# Mutating a minibinder against peptidyl-prolyl cis-trans isomerase C

The target was peptidyl-prolyl cis-trans isomerase C from Poriferisphaera corsica.

Target sequence: MARAVASHILVSTEAEALELKKEIDAGVSSFADLAKQKSQCPSGRAGGSLGEFGQGDMVPEFDAVVFGDIELGKVSEPVKTQFGYHLLIVEKRIG

Starting binder sequence: SMNNLLKKLRKFAKFVYEAFERGIKDDEVLKIIIKKMDLIFENPKSKYEANFVYFEIKTEFKKLGAKKLIEAVEKLHEKYKEKFKNQQ

Co-folded model of the target and the binder:
Amino acid sequence: MARAVASHILVSTEAEALELKKEIDAGVSSFADLAKQKSQCPSGRAGGSLGEFGQGDMVPEFDAVVFGDIELGKVSEPVKTQFGYHLLIVEKRIG
Amino acid sequence: SMNNLLKKLRKFAKFVYEAFERGIKDDEVLKIIIKKMDLIFENPKSKYEANFVYFEIKTEFKKLGAKKLIEAVEKLHEKYKEKFKNQQ
Repeated sequence: MARAVASHILVSTEAEALELKKEIDAGVSSFADLAKQKSQCPSGRAGGSLGEFGQGDMVPEFDAVVFGDIELGKVSEPVKTQFGYHLLIVEKRIG
Repeated sequence: SMNNLLKKLRKFAKFVYEAFERGIKDDEVLKIIIKKMDLIFENPKSKYEANFVYFEIKTEFKKLGAKKLIEAVEKLHEKYKEKFKNQQ
């Protein structure tokens, strides 16, 4: 069964997610620092880290990105879920 | 609503963090944390919401080195995974 290690930032709007992605891609801010400043989830204090989880554990939209072909360490486009808008980074895929 | 779940989750995480920051780690405080955590696990309406809550709380406990609380959240997660196994 496939597993991954990933981090996320959860914000309320797509516009906010896009703004944060631009900052990260431009090297102005780190993913971890923006997670601490902006994420609506407790994991933001840990730089957005969710640790290790299995394929199928998260909602389908999140799951599709994490176990898809996004380059490790690259910040995703905003991902809409029932929780809001996520930016994702996959550190590792296992299996 | 989902905003309500996130609000409860943030309140819980803050409570745990403040207790540990003050060095209040005795068994009575751990029992209170576990009781509050159990109430949060009543809110999710799907396995995906329950998994979301689980990973967010576990990440908090791991950062704090809270071994007993990690064990407790694992047990609650398994309990609530079984709850959703036979639904829709």

All structures here were predicted, and the binding outcomes were computed from them rather than measured.

Round 1. For the K58R variant, predicted affinity improved. Lys58, on the binder's third helix, had no stable contact with the target, whereas arginine hydrogen-bonded to the backbone of the target's Leu50 and Glu52. Both side chains are positive, so the gain probably came from arginine's broad guanidinium group, which is well suited to bridging backbone carbonyls. K58R was carried forward.

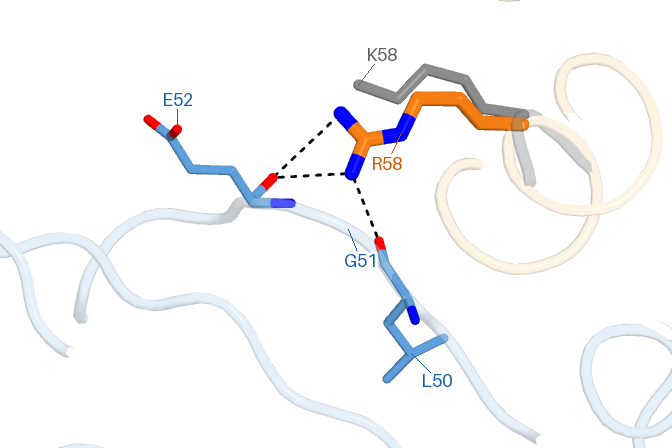
K58R, with the old side chain in gray, the new one in orange, and the target's Leu50, Gly51 and Glu52 in blue. Only one of the repeated predictions is pictured each time, with dashes for its possible hydrogen bonds; some don't hold up in repeat predictions, and the text doesn't count them.

Round 2. Carrying T59S, the binder was predicted to bind better than the running best. At this third-helix position, threonine and serine both rested against the target's Ser43 and hydrogen-bonded to the backbone of its Ser49. The mutation kept the hydroxyl and removed a methyl group, but the unchanged contacts did not explain the gain. T59S was kept.

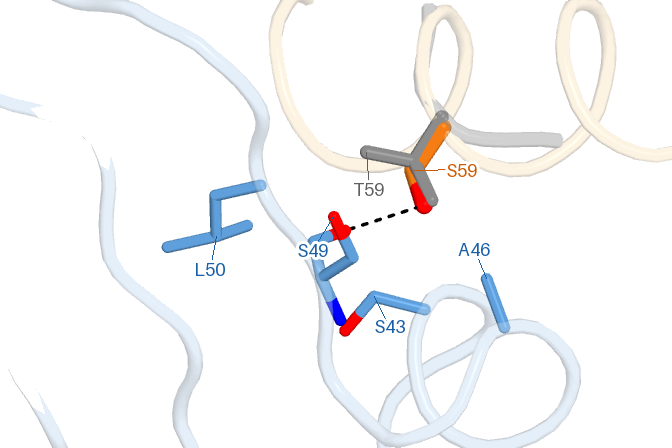
T59S beside the target's Ser43, Ala46, Ser49 and Leu50.

Round 3. The L6I, N51K and F55W variant was modelled against the running best, and its binding was judged far worse. On the first helix, Ile6 kept leucine's contact with the target's Leu10 and added Gln40 and Phe83. On the third, Lys51 traded asparagine's hydrogen bond to the target's Asp57 backbone for one to Gly56, while Trp55 kept phenylalanine's partners, reached Glu52 and bonded to the Asp57 backbone. The binder's Tyr48 lost the target's Met58. The larger side chains may have unsettled the fit, though no single mutation could be blamed.

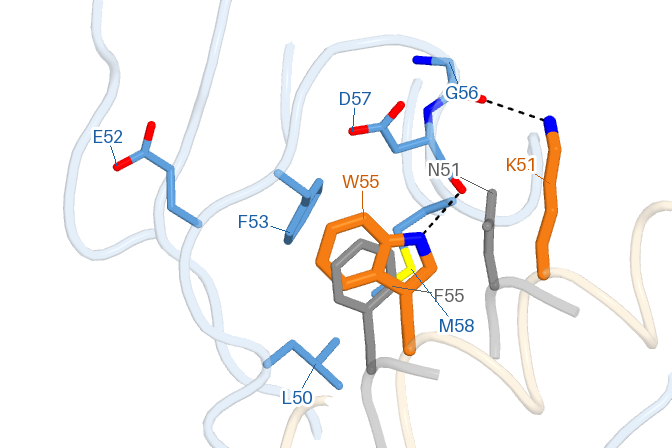
F55W and N51K near the target's Phe53, Gly56, Asp57 and Met58.

Round 4. In this binder, L6M, F55L and R58Q together reduced predicted binding. Position 6 moved from the target's Leu10 to Cys41, and Leu55 kept the target's Phe53 and Met58 but lost Asp57. Gln58 only grazed the target's Leu50, giving up arginine's backbone hydrogen bonds. Given round 1, that loss was a plausible cause, though it was not isolated.

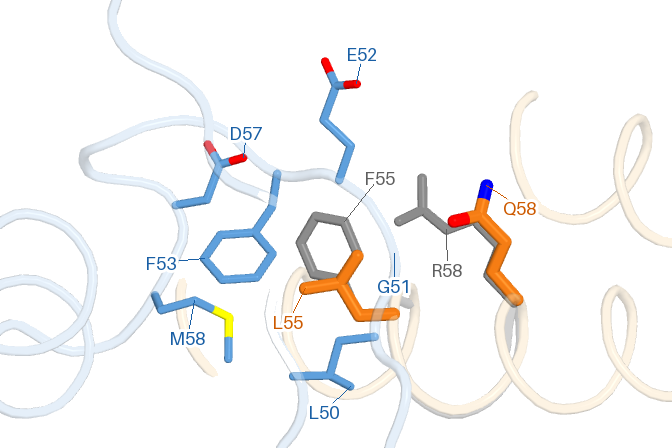
F55L and R58Q near the target's Leu50, Glu52, Phe53 and Met58.

Round 5. The L6I, F52V and E56N variant was expected to bind far more weakly than the running best. It could not be placed reliably on the target, so its contacts were unknown. Previously, the binder's Leu6 had touched the target's Leu10, Phe52 had lain against Cys41 and Phe83, and Glu56 had hydrogen-bonded to His8 and Ser43. Shortening both third-helix residues at once may have removed too much support.

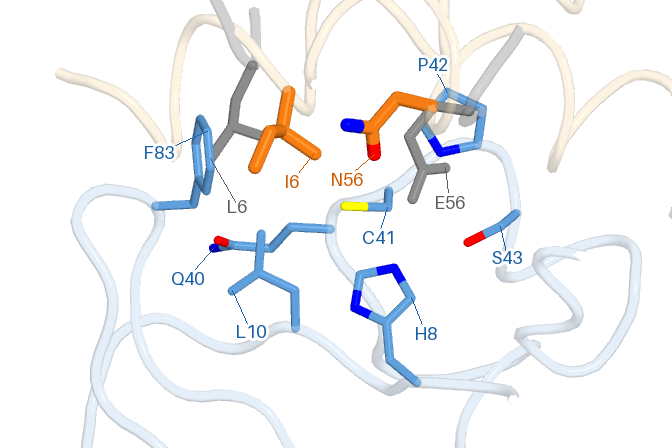
E56N and L6I, laid onto the earlier design's pose, near the target's His8, Leu10, Ser43 and Phe83.

Round 6. For the N3H variant, computed affinity held steady. Position 3 sat in the loop at the start of the binder, where neither asparagine nor histidine made a lasting contact with the target. The new ring apparently had nothing to engage, and Asn3 stayed.

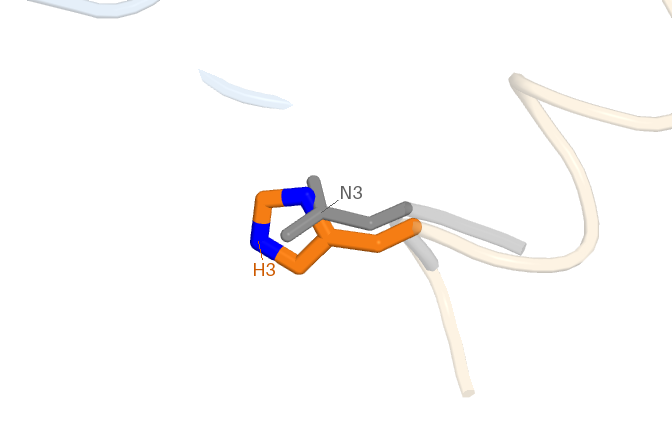
N3H, with no target residue close enough to be drawn.

Round 7. Carrying E56N alone, the binder was predicted to bind worse than the running best. Asparagine preserved the hydrogen bonds to the target's His8 and Ser43 and the contact with Cys41. However, it no longer pressed against Pro42 and Ser43 or bonded to the Ser43 backbone. The shorter, neutral side chain seemed to fit less fully in this design, even though the binder's Glu60 now met the target's Pro42.

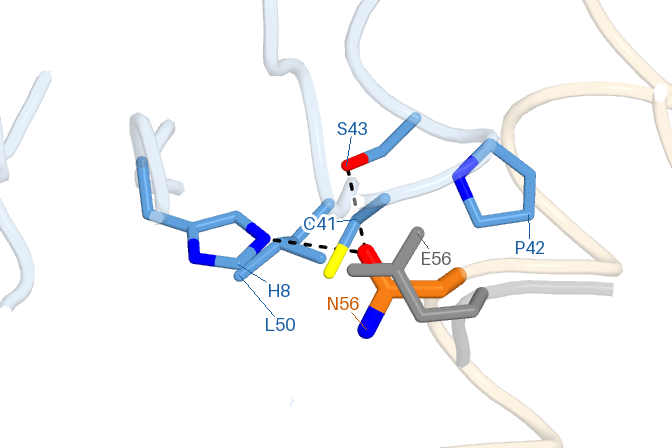
E56N beside the target's His8, Cys41, Pro42 and Ser43.

Round 8. The A13I, F55M and E56R variant was compared with the running best, and its predicted binding was judged far worse. No dependable bound arrangement emerged. The binder's Ala13, on the first helix, and Glu56 had both sat against the target's Pro42, while Phe55 had covered its Phe53, Asp57 and Met58. Crowding around Pro42, the reversed charge or the lost aromatic ring could each have contributed.

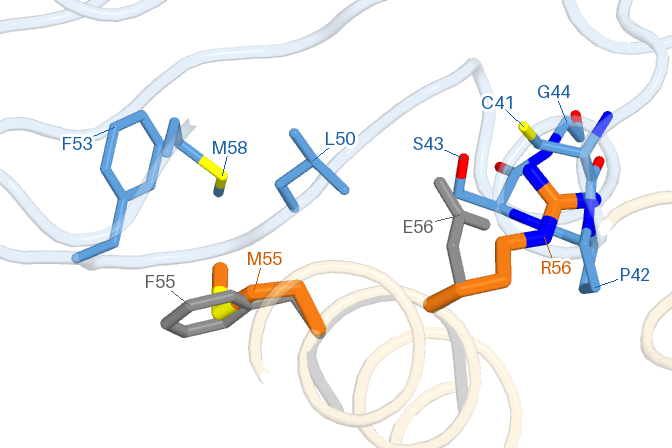
E56R and F55M, laid onto the earlier design's pose, near the target's Pro42, Ser43, Phe53 and Met58.

Round 9. In this binder, K63E did not alter predicted binding. Lysine and glutamate both leaned on the target's Ala46 from the third helix. A negative charge might have seemed a good match for the target's nearby Arg45, but no salt bridge appeared. Lys63 was retained.

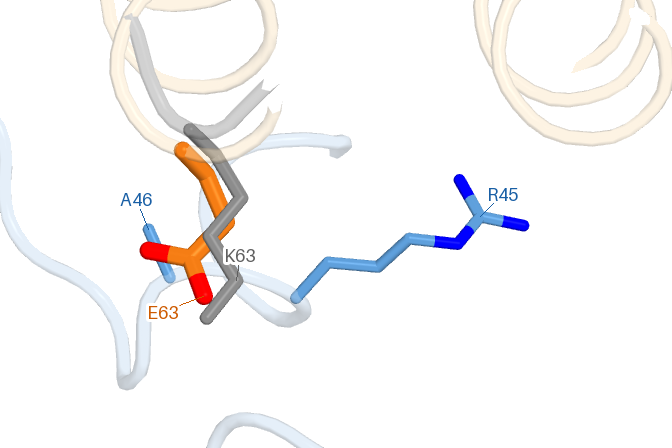
K63E beside the target's Arg45 and Ala46.

Round 10. The Y17F variant was expected to bind just as tightly as the running best. This first-helix ring lay against the target's Arg45 with or without its hydroxyl, suggesting that the ring supplied the useful contact in this design. Tyr17 stayed.

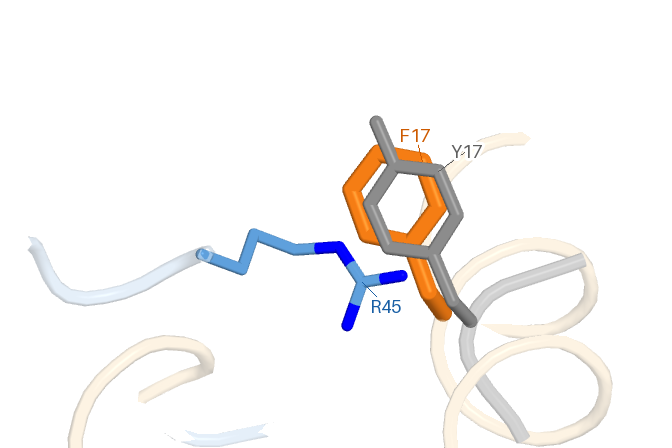
Y17F beside the target's Arg45.

Round 11. For the R10F, E56R and R58N variant, predicted affinity declined sharply. Its placement was too uncertain to read contacts from. The mutations replaced the binder's Arg10, which had touched the target's Gln40 from the first helix, along with the side chains that hydrogen-bonded to the target's His8, Ser43, Leu50 and Glu52. As in round 8, Arg56 accompanied a large loss, but its own share could not be separated.

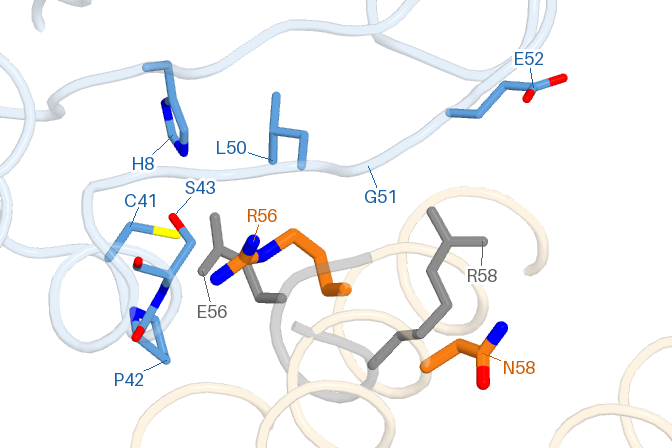
E56R and R58N near the target's His8, Ser43, Leu50 and Glu52.

Round 12. Carrying P44A, E56N and E60A, the binder was predicted to bind better than the running best. Binder position 44, in a loop, had no stable target contact before or after. Asn56 kept the hydrogen bonds to the target's His8 and Ser43 and, unlike in round 7, stayed against Pro42. Ala60 settled onto that same proline, where glutamate had only brushed it and Arg45. Elsewhere, the binder's Tyr17 gained a hydrogen bond to the target's Pro42 backbone, Glu49 gained one to Gln82, and Asn3 met Phe83, while Met2 lost Gln82. Since E56N alone had hurt, one or both alanines probably changed how the binder sat. All three mutations were carried forward.

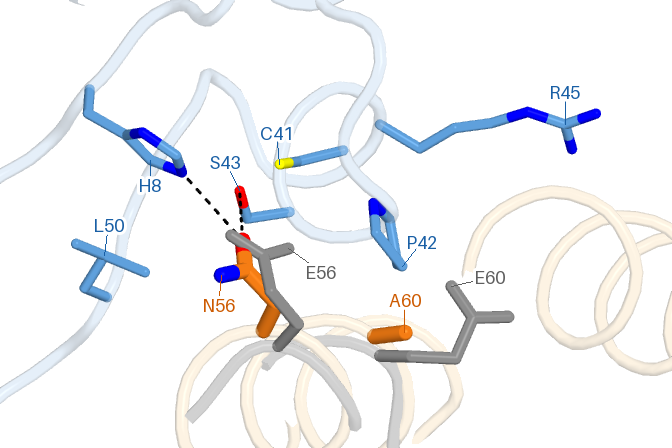
E56N and E60A near the target's His8, Pro42, Ser43 and Arg45.

Round 13. The M2S, R10L and Y48E variant was modelled against the new running best, and its binding was judged far worse. Tyr48, on the third helix, had spread across the target's Asp57, Met58, Val59 and Pro60, whereas glutamate reached only Val59. Leu10 lost arginine's hydrogen bond to the target's Gln40 backbone. Ser2 met the target's Gln82 and Phe83, where methionine had just skimmed Gln40. Placing a charge on a largely nonpolar patch and losing the backbone bond were both plausible costs.

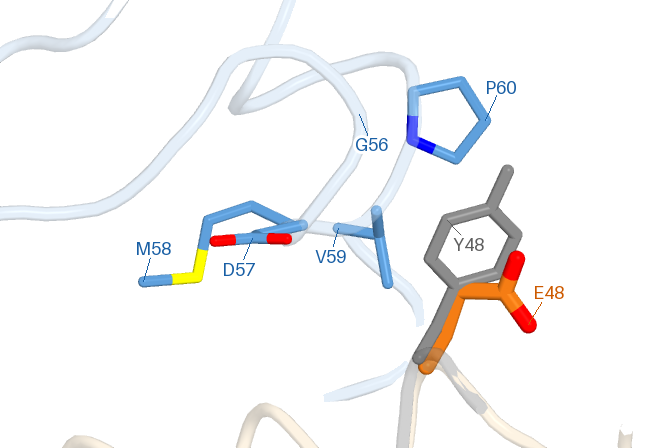
Y48E beside the target's Asp57, Met58, Val59 and Pro60.

Round 14. In this binder, F55L left predicted binding unchanged. Leucine lost the target's Asp57 but still covered Phe53 and Met58, so hydrophobic contact seemed to matter more than an aromatic ring. This made F55L a less likely culprit in round 4, although the surrounding design had since changed. Phe55 was retained.

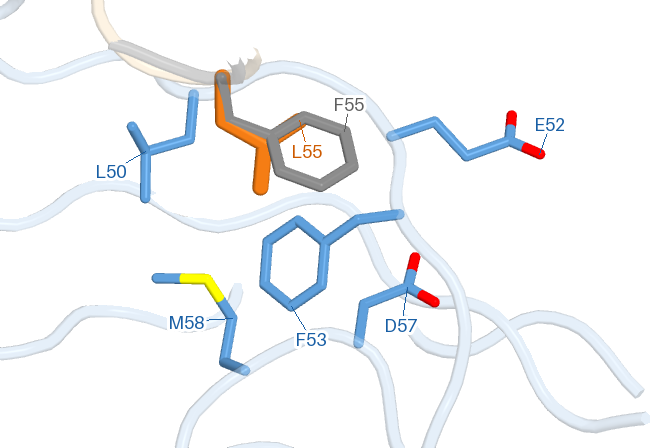
F55L beside the target's Phe53, Asp57 and Met58.

Round 15. The S59T variant was expected to bind as tightly as the running best. Threonine kept the hydrogen bond to the target's Ser49 backbone and rested on Ser49 and Leu50 instead of Ser43, while the binder's Asn56 shifted from the target's Pro42 toward Ser43. Reversing round 2 had no clear cost, suggesting that serine's earlier advantage depended on its surroundings. Ser59 stayed.

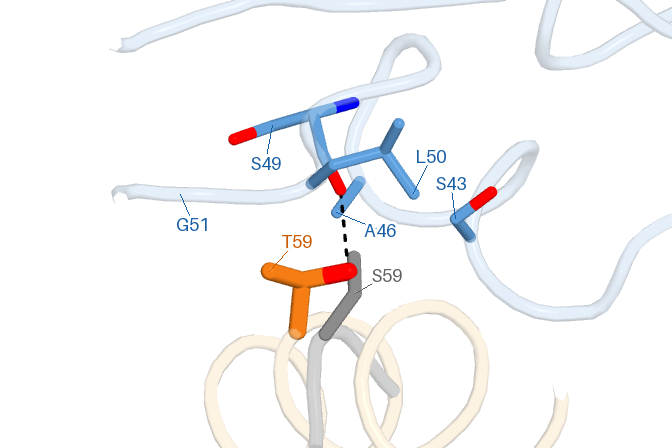
S59T beside the target's Ser43, Ser49 and Leu50.

Round 16. For the E49D variant, modelled affinity held steady. Aspartate is a carbon shorter than glutamate, yet it still hydrogen-bonded to the target's Gln82 from the third helix, so either length appeared sufficient. Glu49 remained.

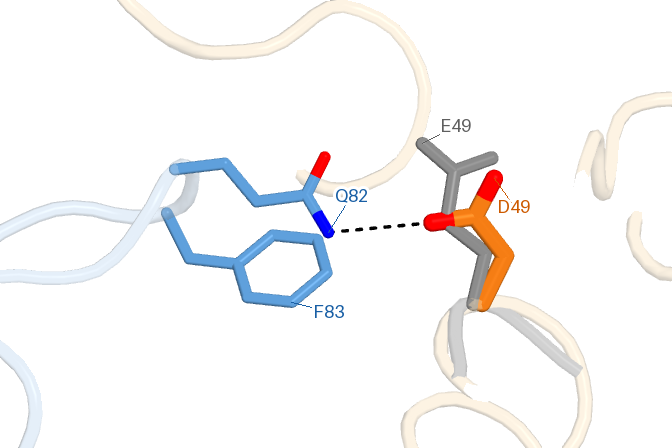
E49D beside the target's Gln82 and Phe83.

Round 17. Carrying F52M, the binder was predicted to bind worse than the running best. Phenylalanine had spanned the target's Cys41 and Phe83, but methionine held only Phe83. The binder's Asn3 also left that residue, and its Arg10 lost the bond to the target's Gln40 backbone. A broad, rigid ring probably filled this site better than a flexible chain, and Phe52 was kept.

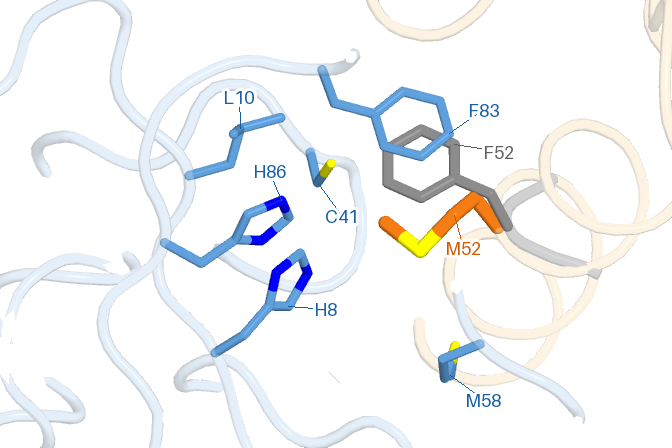
F52M among the target's His8, Cys41, Phe83 and His86.

The best design came from round 12 and carried P44A, E56N, K58R, T59S and E60A. It was predicted to bind far better than the starting binder, with a confidently modelled interface.

Final binder sequence: SMNNLLKKLRKFAKFVYEAFERGIKDDEVLKIIIKKMDLIFENAKSKYEANFVYFNIRSAFKKLGAKKLIEAVEKLHEKYKEKFKNQQ

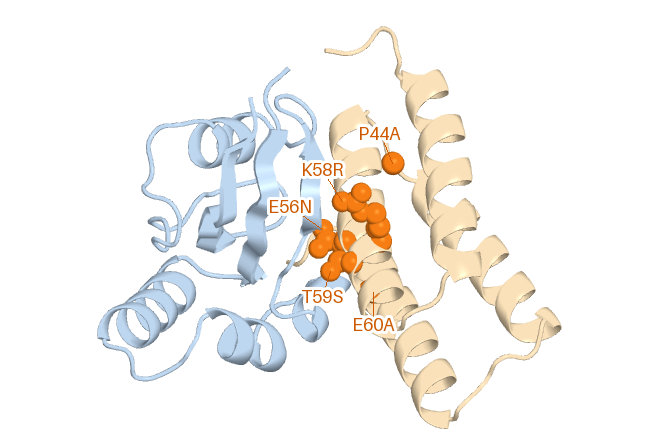
The final complex, with the target in pale blue, the binder in pale orange and the mutated side chains as orange spheres.

The predictions favored an interface carried by the binder's third helix. Its nonpolar contacts came from Tyr48 over the target's Asp57 to Pro60, Phe52 across Cys41 and Phe83, and either phenylalanine or leucine at 55 against Phe53 and Met58. Its hydrogen bonds came from Arg58 to the target's Leu50 and Glu52 backbone, a small hydroxyl side chain at 59 to Ser49, Asn51 to Asp57, and either acidic residue at 49 to Gln82. Position 56 suited a partner for the target's His8 and Ser43, with asparagine favored only alongside alanines at binder positions 44 and 60. From the first helix, Arg10, Ala13 and an aromatic ring at 17 met the target's Gln40, Pro42 and Arg45, respectively.

The predictions disfavored methionine at binder position 52 and E56N on its own. They also cautioned against arginine at 56, glutamate at 48, valine at 52, enlarging 51 and 55 together, and giving up Arg10, although those changes appeared only in combination with others.